Designing a minibinder against an archaeal 4VR protein

The surface the binder covers is a stretch of helices, with neighboring loops and a little strand, on an archaeal 4-vinyl reductase (4VR) domain-containing protein. It mixes hydrophobic side chains and exposed backbone with arginines and glutamates. The binder is a helical protein of 74 residues that meets it mainly through helices 1 and 3.

Target sequence: MARLVKMSQEELDSVRRLYESVMSYACHGLFFREGMALADEIAKILPADDDPLPAGRASLLERGWAEDILFSDRGARVRGSIEVSPGSEMETCHRMRGILSKLLELHHKRRVRLAEVECMSTGARECVFEEEGSR

Starting binder: MESLEELRERHDEALKKVKRDGYDEESLIELKGVLERHYRRLDPEEYPDLRFAIKVNIEDAEEQLADIAARRAQ

Backbone model:
Amino acid sequence: MARLVKMSQEELDSVRRLYESVMSYACHGLFFREGMALADEIAKILPADDDPLPAGRASLLERGWAEDILFSDRGARVRGSIEVSPGSEMETCHRMRGILSKLLELHHKRRVRLAEVECMSTGARECVFEEEGSR
Amino acid sequence: MESLEELRERHDEALKKVKRDGYDEESLIELKGVLERHYRRLDPEEYPDLRFAIKVNIEDAEEQLADIAARRAQ
């Protein structure tokens, strides 16, 4: 088993703010790709024939990415995402968006890209992710 | 000609708008255009990190547009 590291919510928030100061909001796409890469690595250690959604959910909760995750066919609802930064002017859960997108992609065996359409950072009760282009 | 500051503001606003509009084809085309204009104005020696991040967002928009086209062909 590979070594794990612990990071606080405040540390992740500081990294986001640092990159935003250098790259503006363009850095959000980098975080999204980071999330997809992380989910690929998580998926490599799951049983090959298992549905990646329940197994991936369990892994993300165990790792502290969120307090709860509820998948739907083309989206997810998340409570307590580690990437929440209360009082932000926009959505902040960019790595989570990439992680969830990759897990759904593996589940559906097709490309899935989510948008975070509601975020606890901007005052919503939970973070809501919906597949891009569904509206 | 727009200043770099104006292009940055339009860039950030276009990213916010495409999320608000639900990543539809029209909004993605508009986003890609704004990103390409910003990218072309940035000196690669002065702004390598911002140029890289913009290029990633352009590639993501192109992939999203391709996904829309593929869904229409099904």
């Amino acid at each position: 088993m590979a070594r794990l590291v612990k990071m606080s919510q405040e540390e992740l928030d500081s990294v986001r703010r640092l990159y935003e100061s250098v790259m503006s909001y363009a850095c959000h796409g980098l975080f999204f790709r980071e999330g997809m890469a992380l989910a690929d690595e998580i998926a490599k250690i799951l049983p090959a024939d298992d549905d990646p959604l329940p197994a991936g959910r369990a892994s993300l909760l165990e790792r502290g990415w969120a307090e709860d995750i509820l998948f739907s066919d083309r989206g997810a609802r998340v409570r307590g995402s580690i990437e929440v930064s209360p009082g932000s002017e926009m959505e902040t859960c960019h790595r989570m968006r990439g992680i969830l997108s990759k897990l759904l992609e593996l589940h559906h065996k097709r490309r899935v890209r989510l948008a975070e359409v509601e975020c606890m950072s901007t005052g919503a009760r939970e973070c809501v992710f919906e597949e891009e282009g569904s509206r | 000609m727009e200043s770099l500051e104006e292009l940055r503001e339009r860039h950030d606003e276009a990213l916010k708008k495409v999320k608000r509009d639900g990543y539809d084809e029209e909004s993605l085309i508009e986003l890609k255009g704004v990103l390409e204009r910003h990218y072309r104005r940035l000196d690669p020696e002065e702004y390598p990190d911002l140029r890289f991040a913009i290029k990633v967002n352009i590639e993501d928009a192109e992939e999203q547009l391709a996904d829309i086209a593929a869904r229409r062909a099904q």

Every structure here, and every gain, loss or tie, is computed rather than measured. All mutations are in the binder. Each mutant is made from and compared with the baseline, the best design up to that point.

1. Is predicted binding worse or better with Lys16Gly and Ala53Gly? Neither, so the baseline stays. In helix 1, Lys16 rests against the target's Tyr25 and Met90, and glycine gives up both. In helix 3, Ala53 sits against the target's Met23, Ala26 and Leu30, which glycine only grazes. The tie suggests that these contacts contribute little to the starting design.

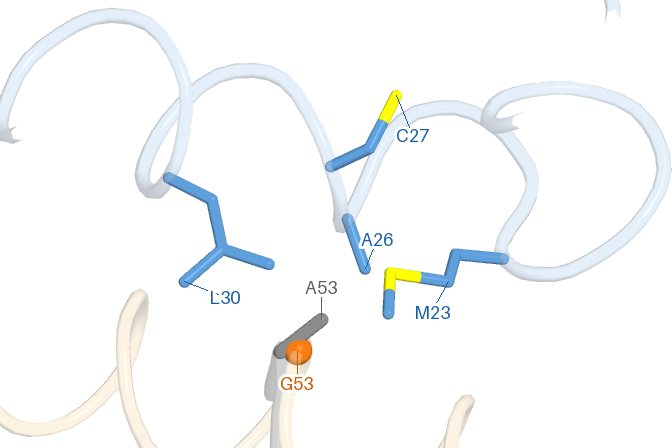
Ala53Gly beside target Met23, Ala26 and Leu30, with the old side chain in gray, the new in orange and the target's residues in blue. Dashes in these pictures mark polar contacts in a single prediction; the discussion ignores those that don't recur across predictions.

2. Is the mutant with Tyr23Val and Arg71Tyr expected to be a better binder than the baseline? No, they are on par, and neither mutation is kept. The binder's loop residue Tyr23 lies against the target's Ala115 and Glu132, while the shorter valine reaches only Glu132. In helix 3, Arg71 merely brushes the target, and tyrosine finds no lasting contact, so there seems little to lose there.

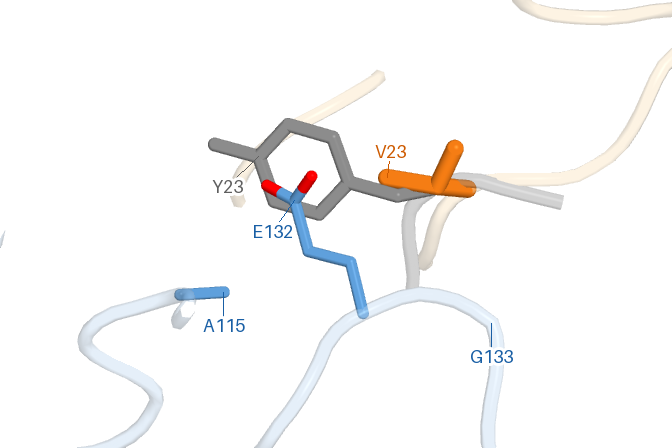
Tyr23Val with target Ala115, Glu132 and Gly133.

3. Before Lys19Val and Asp60Ile go on the order sheet, do they hurt predicted binding? No, they help, and this mutant becomes the baseline. In helix 3, Asp60 forms salt bridges with the target's Arg33 and Arg113; isoleucine trades them for contact with target Gly29 and Phe32. In helix 1, Val19 settles against target Glu91, which lysine hardly reached, and the binder's Lys16 gains a salt bridge to target Glu89. Covering the nonpolar patch may be worth more than the lost charge pairs, though the two mutations share the credit.

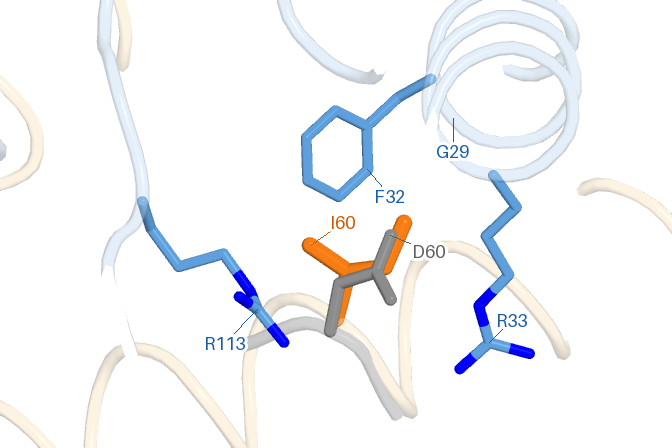
Asp60Ile among target Gly29, Phe32, Arg33 and Arg113.

4. Does predicted binding rise or fall with Glu59Gln and Asp67Glu? It falls sharply, and the baseline stands. Both positions lie in helix 3, where Glu59 pairs with the target's Arg33 and Asp67 with its Arg111. Glutamine removes one charge, and glutamate pushes the other farther out. The mutant cannot be placed reliably on the target, so its contacts are unknown and either change could be responsible.

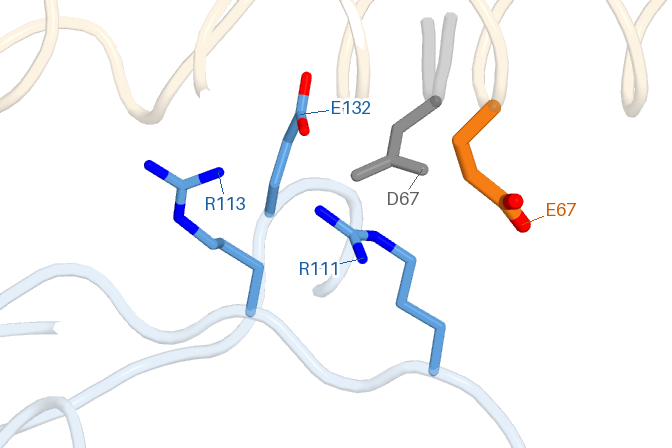
Asp67Glu with target Arg111, Arg113 and Glu132.

5. Do Asp12His and Leu15Arg, both in helix 1, make a better binder in the model? No, a poorer one, and both are dropped. Asp12 hydrogen-bonds to the target's Ser24 and the backbone of its Tyr25; histidine bonds instead to target Tyr25 and Glu89. Arg15 keeps leucine's contact with Tyr25 and gains a salt bridge to target Glu91, but also approaches the like charge of target Arg97. That repulsion, or the loss of aspartate's bonds, may outweigh the gains.

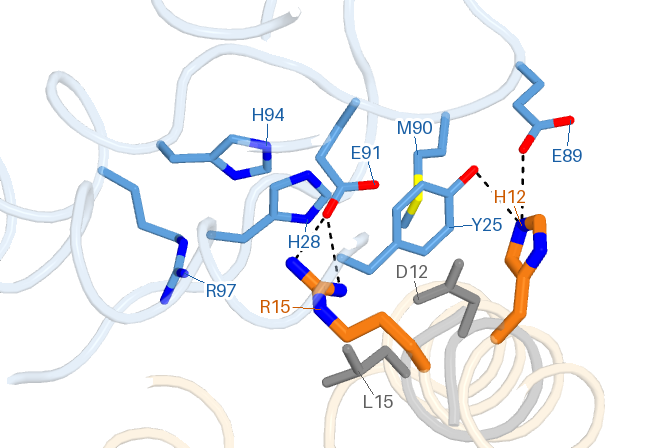
Leu15Arg and Asp12His near target Tyr25, Glu89, Met90, Glu91 and Arg97.

6. Is Tyr23Gly predicted to hurt binding? Yes, binding suffers, so tyrosine stays. Glycine makes a backbone hydrogen bond to the target's Gly133 but loses the side-chain contacts with its Ala115 and Glu132. Since valine was tolerated in mutant 2, this loop position seems to need some side chain, though not necessarily a ring.

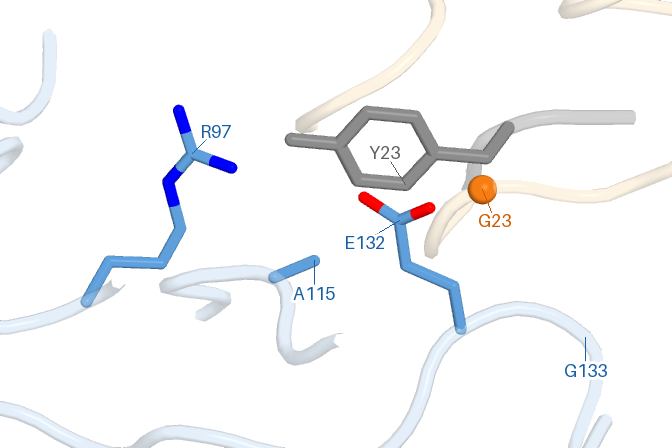
Tyr23Gly with target Ala115, Glu132 and Gly133.

7. Is computed binding worse or better with Tyr23Gln and Leu50Arg? Much worse, and neither is kept. Glutamine replaces the ring beside the target's Ala115 and Glu132, while arginine puts a charge where Leu50, in helix 3, meets target Met23. Both changes plausibly spoil nonpolar contact, but the model finds no dependable arrangement of the complex to confirm this.

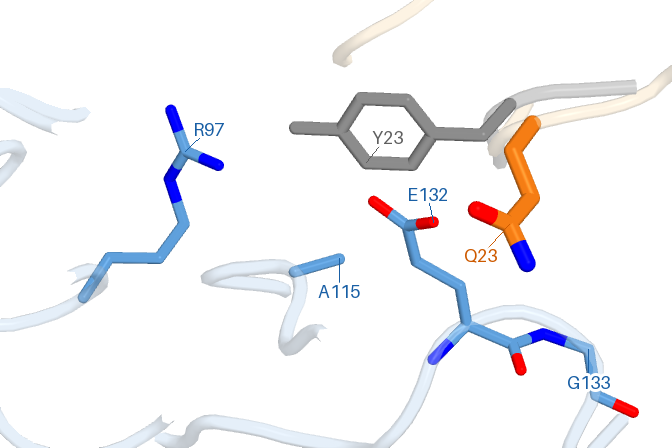
Tyr23Gln, with the mutant laid onto the earlier design's pose, near target Ala115, Glu132 and Gly133.

8. Is the mutant with Arg8Ala and His38Tyr expected to outdo the baseline? Yes, by a wide margin, and it becomes the new baseline. In helix 1, Arg8 touches the target's Ser24 and hydrogen-bonds to the backbone of its Glu20; alanine does neither. Position 38, in helix 2, has no lasting target contact with either side chain. Elsewhere, the binder's His11 gains contact with target Tyr25 and its Glu63 pairs with target Arg113, while a few other contacts fade. These shifts do not clearly explain so large a gain, and neither mutation is tested alone.

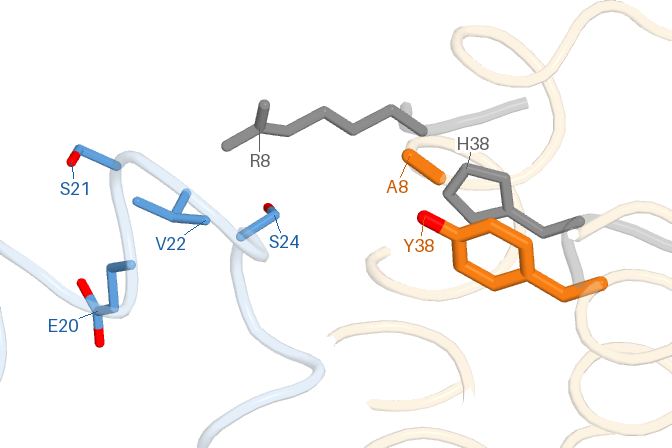
Arg8Ala and His38Tyr, with target Glu20, Ser21, Val22 and Ser24.

9. Before Asp12Asn and Val19Arg are ordered, do they weaken predicted binding? Yes, and the baseline is retained. Asparagine keeps aspartate's hydrogen bonds to the target's Ser24 and Tyr25 but lacks its charge. Arginine reaches beyond valine to target His28 and Met90 and forms a salt bridge with Glu91, yet comes close to target Arg97. Either the missing charge or this repulsion could explain the decline.

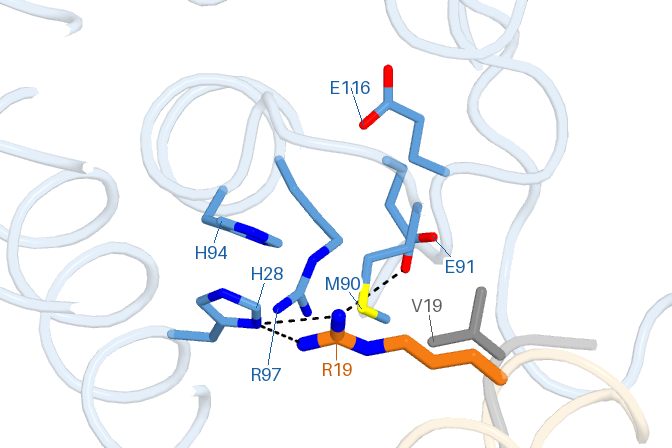
Val19Arg among target His28, Met90, Glu91 and Arg97.

10. Does predicted binding improve or worsen with Asp12Gln alone? It worsens greatly, so aspartate stays. Glutamine still bonds to the target's Ser24 and touches its Tyr25, but the hydrogen bond to the Tyr25 backbone disappears, as does the contact between binder Lys16 and that tyrosine. Taken with the histidine and asparagine mutants, this suggests that the site suits a short, negatively charged side chain.

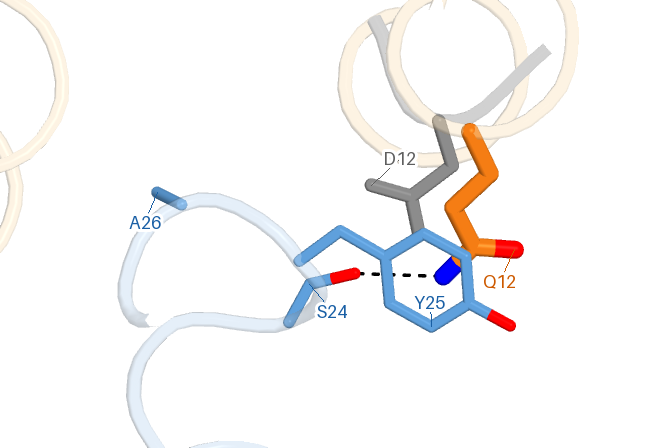
Asp12Gln with target Ser24, Tyr25 and Ala26.

11. Does His11Trp give a better predicted binder than the baseline? No, a far poorer one, and it is set aside. Tryptophan lies against the target's Tyr25 and Ala26, as histidine does. Its neighbor in helix 1, Asp12, however, loses its bonds to target Ser24 and the Tyr25 backbone, bonding to Tyr25 in another way. The larger ring probably unseats this part of the helix.

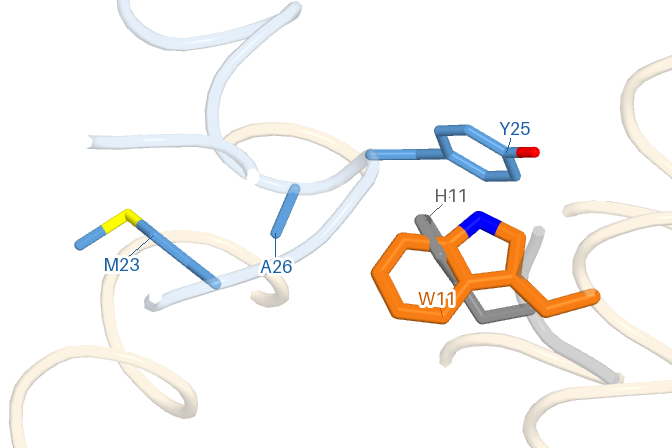
His11Trp beside target Met23, Tyr25 and Ala26.

12. Would Lys16Tyr and Asp21Trp harm binding in the model? Yes, badly, and neither is carried forward. Tyrosine preserves lysine's contacts with the target's Tyr25 and Met90 but cannot form its salt bridge to Glu89. At the end of helix 1, Asp21 has no steady partner, and tryptophan only skims target Ala115. The lost salt bridge may matter, since it was absent when Lys16 proved dispensable in mutant 1, but the added bulk could also be at fault.

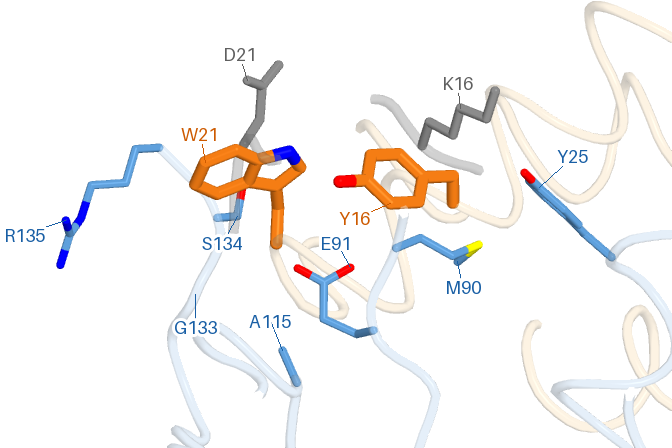
Lys16Tyr and Asp21Trp with target Tyr25, Met90, Glu91 and Ala115.

13. Is predicted binding worse or better with Asp21Arg and Ile60Val? Far worse, leaving the baseline in place. Neither aspartate nor arginine at position 21 holds a target contact. Ile60 spans the target's Gly29, Phe32 and Arg33, whereas valine, one carbon smaller, keeps only Phe32. Poorer filling of that patch is a likely cause, although both mutants that replace Asp21 do badly, so an indirect effect there is possible.

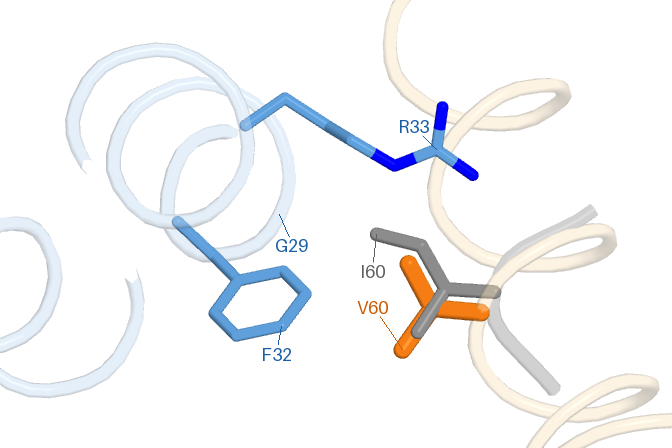
Ile60Val against target Gly29, Phe32 and Arg33.

14. Is the His11Tyr mutant expected to bind better than the baseline? No, much less well, so histidine stays. Tyrosine keeps the contacts with the target's Tyr25 and Ala26 and adds hydrogen bonds to their backbone. Yet, as with tryptophan, binder Asp12 loses its bonds to target Ser24 and the Tyr25 backbone, and binder Lys16 leaves Tyr25. A larger ring here appears to cost its neighbors more than it gains.

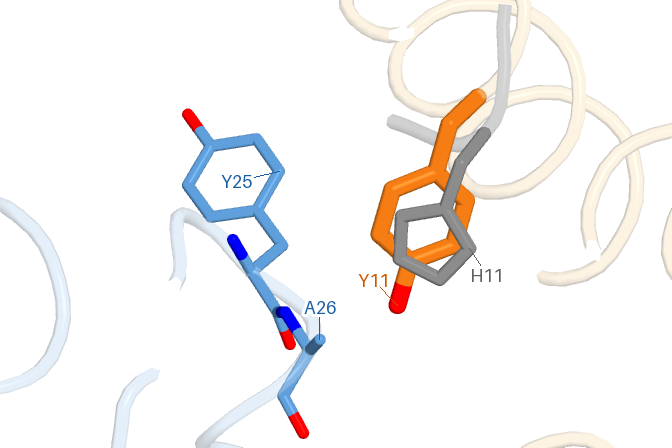
His11Tyr with target Tyr25 and Ala26.

15. Before ordering Phe52Met and Ala53His, should we expect them to hurt binding? Yes, severely, and both are discarded. In helix 3, Phe52 leans on the target's Leu30, which methionine scarcely reaches. Histidine keeps alanine's contacts with target Met23 and Leu30 and extends to target Tyr19 and Cys27. A bulky polar ring may crowd this largely nonpolar spot, where glycine was tolerated, but losing the phenylalanine could matter as much.

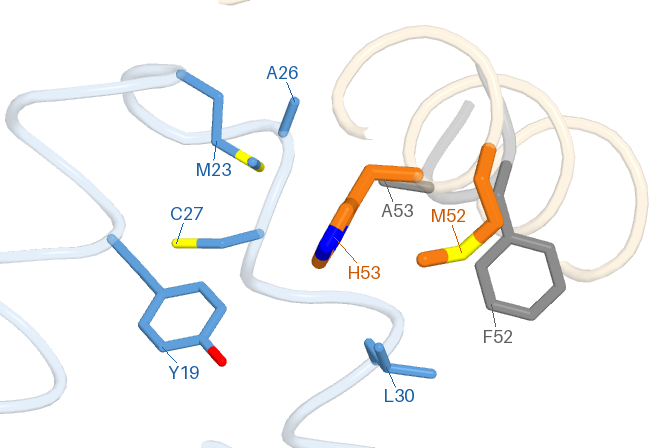
Ala53His and Phe52Met near target Tyr19, Met23, Cys27 and Leu30.

16. Does predicted binding go down or up with Leu42Ala? Up, and this mutant takes over as the baseline. Position 42 lies in a binder loop, and neither leucine nor alanine makes a lasting contact with the target. The contacts do not explain the gain, which may arise within the binder's own fold.

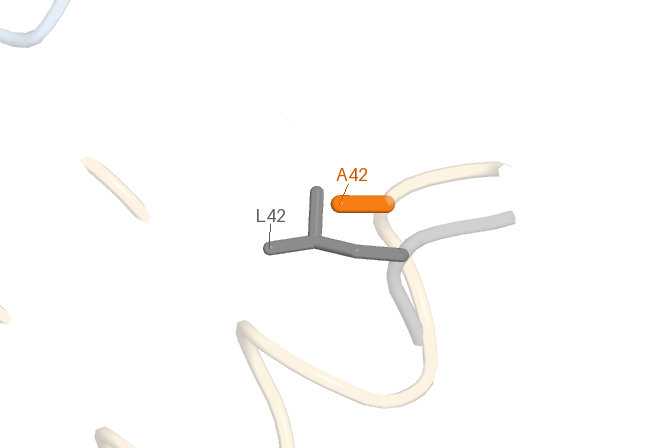
Leu42Ala, with no target residue close enough to be drawn.

17. Does Asn57Asp make a stronger binder in the model? No, the two are about level, and asparagine stays. From helix 3, Asn57 hydrogen-bonds to the backbone of the target's Ala26 and Gly29. Aspartate, which lacks the amide's hydrogen-bond donor, keeps only the Gly29 bond, and binder Glu63 loses its salt bridge to target Arg113. Those losses appear to be affordable.

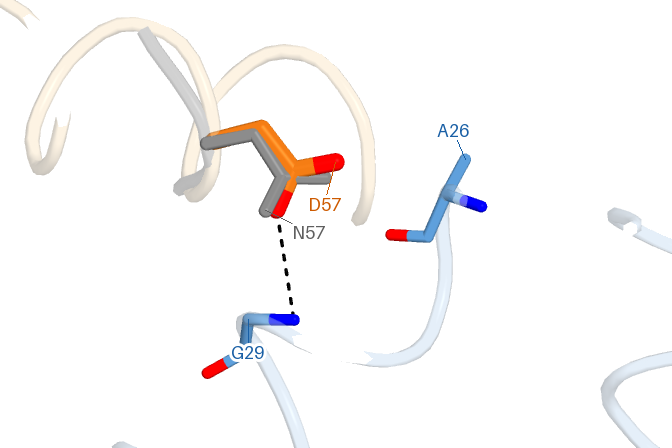
Asn57Asp with target Ala26 and Gly29.

The best design overall is mutant 16, which carries Arg8Ala, Lys19Val, His38Tyr, Leu42Ala and Asp60Ile. It is predicted to bind far better than the starting design, and its interface is modelled with confidence.

Final binder: MESLEELAERHDEALKKVVRDGYDEESLIELKGVLERYYRRADPEEYPDLRFAIKVNIEIAEEQLADIAARRAQ

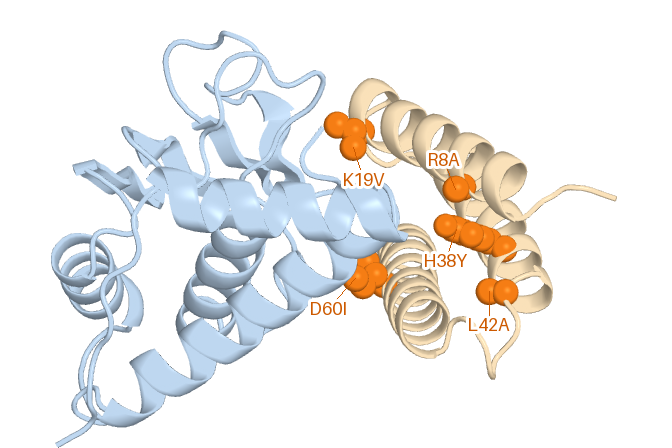
The whole final complex, with the target in pale blue, the binder in pale orange and the side chains that differ from the start as orange spheres.

On helix 1, the predictions favor His11 against the target's Tyr25 and Ala26, beside an Asp12 that bonds to target Ser24 and the Tyr25 backbone. Single mutations give these two choices the firmest support. Further along, the favored binder has Leu15 on target Met90, Lys16 paired with target Glu89, and a compact Val19 against target Glu91. Binder position 23 does best with a side chain such as tyrosine or valine against target Glu132.

On helix 3, where the evidence comes mostly from paired mutations, the predictions favor nonpolar Leu50, Phe52, Val56 and a small residue at 53 over the target's Met23 and Leu30, with Ile60 covering target Gly29 and Phe32. Binder position 57 accepts asparagine or aspartate against the target's backbone, and the acidic Glu59, Glu63 and Asp67 face target Arg33, Arg111 and Arg113.

The predictions argue against larger rings at binder position 11, replacing Asp12, and glycine at 23. More tentatively, they disfavor arginine at 15 or 19 near the target's Arg97, a charge at 50, bulk at 53, a smaller residue at 60, and altering Glu59 and Asp67 together.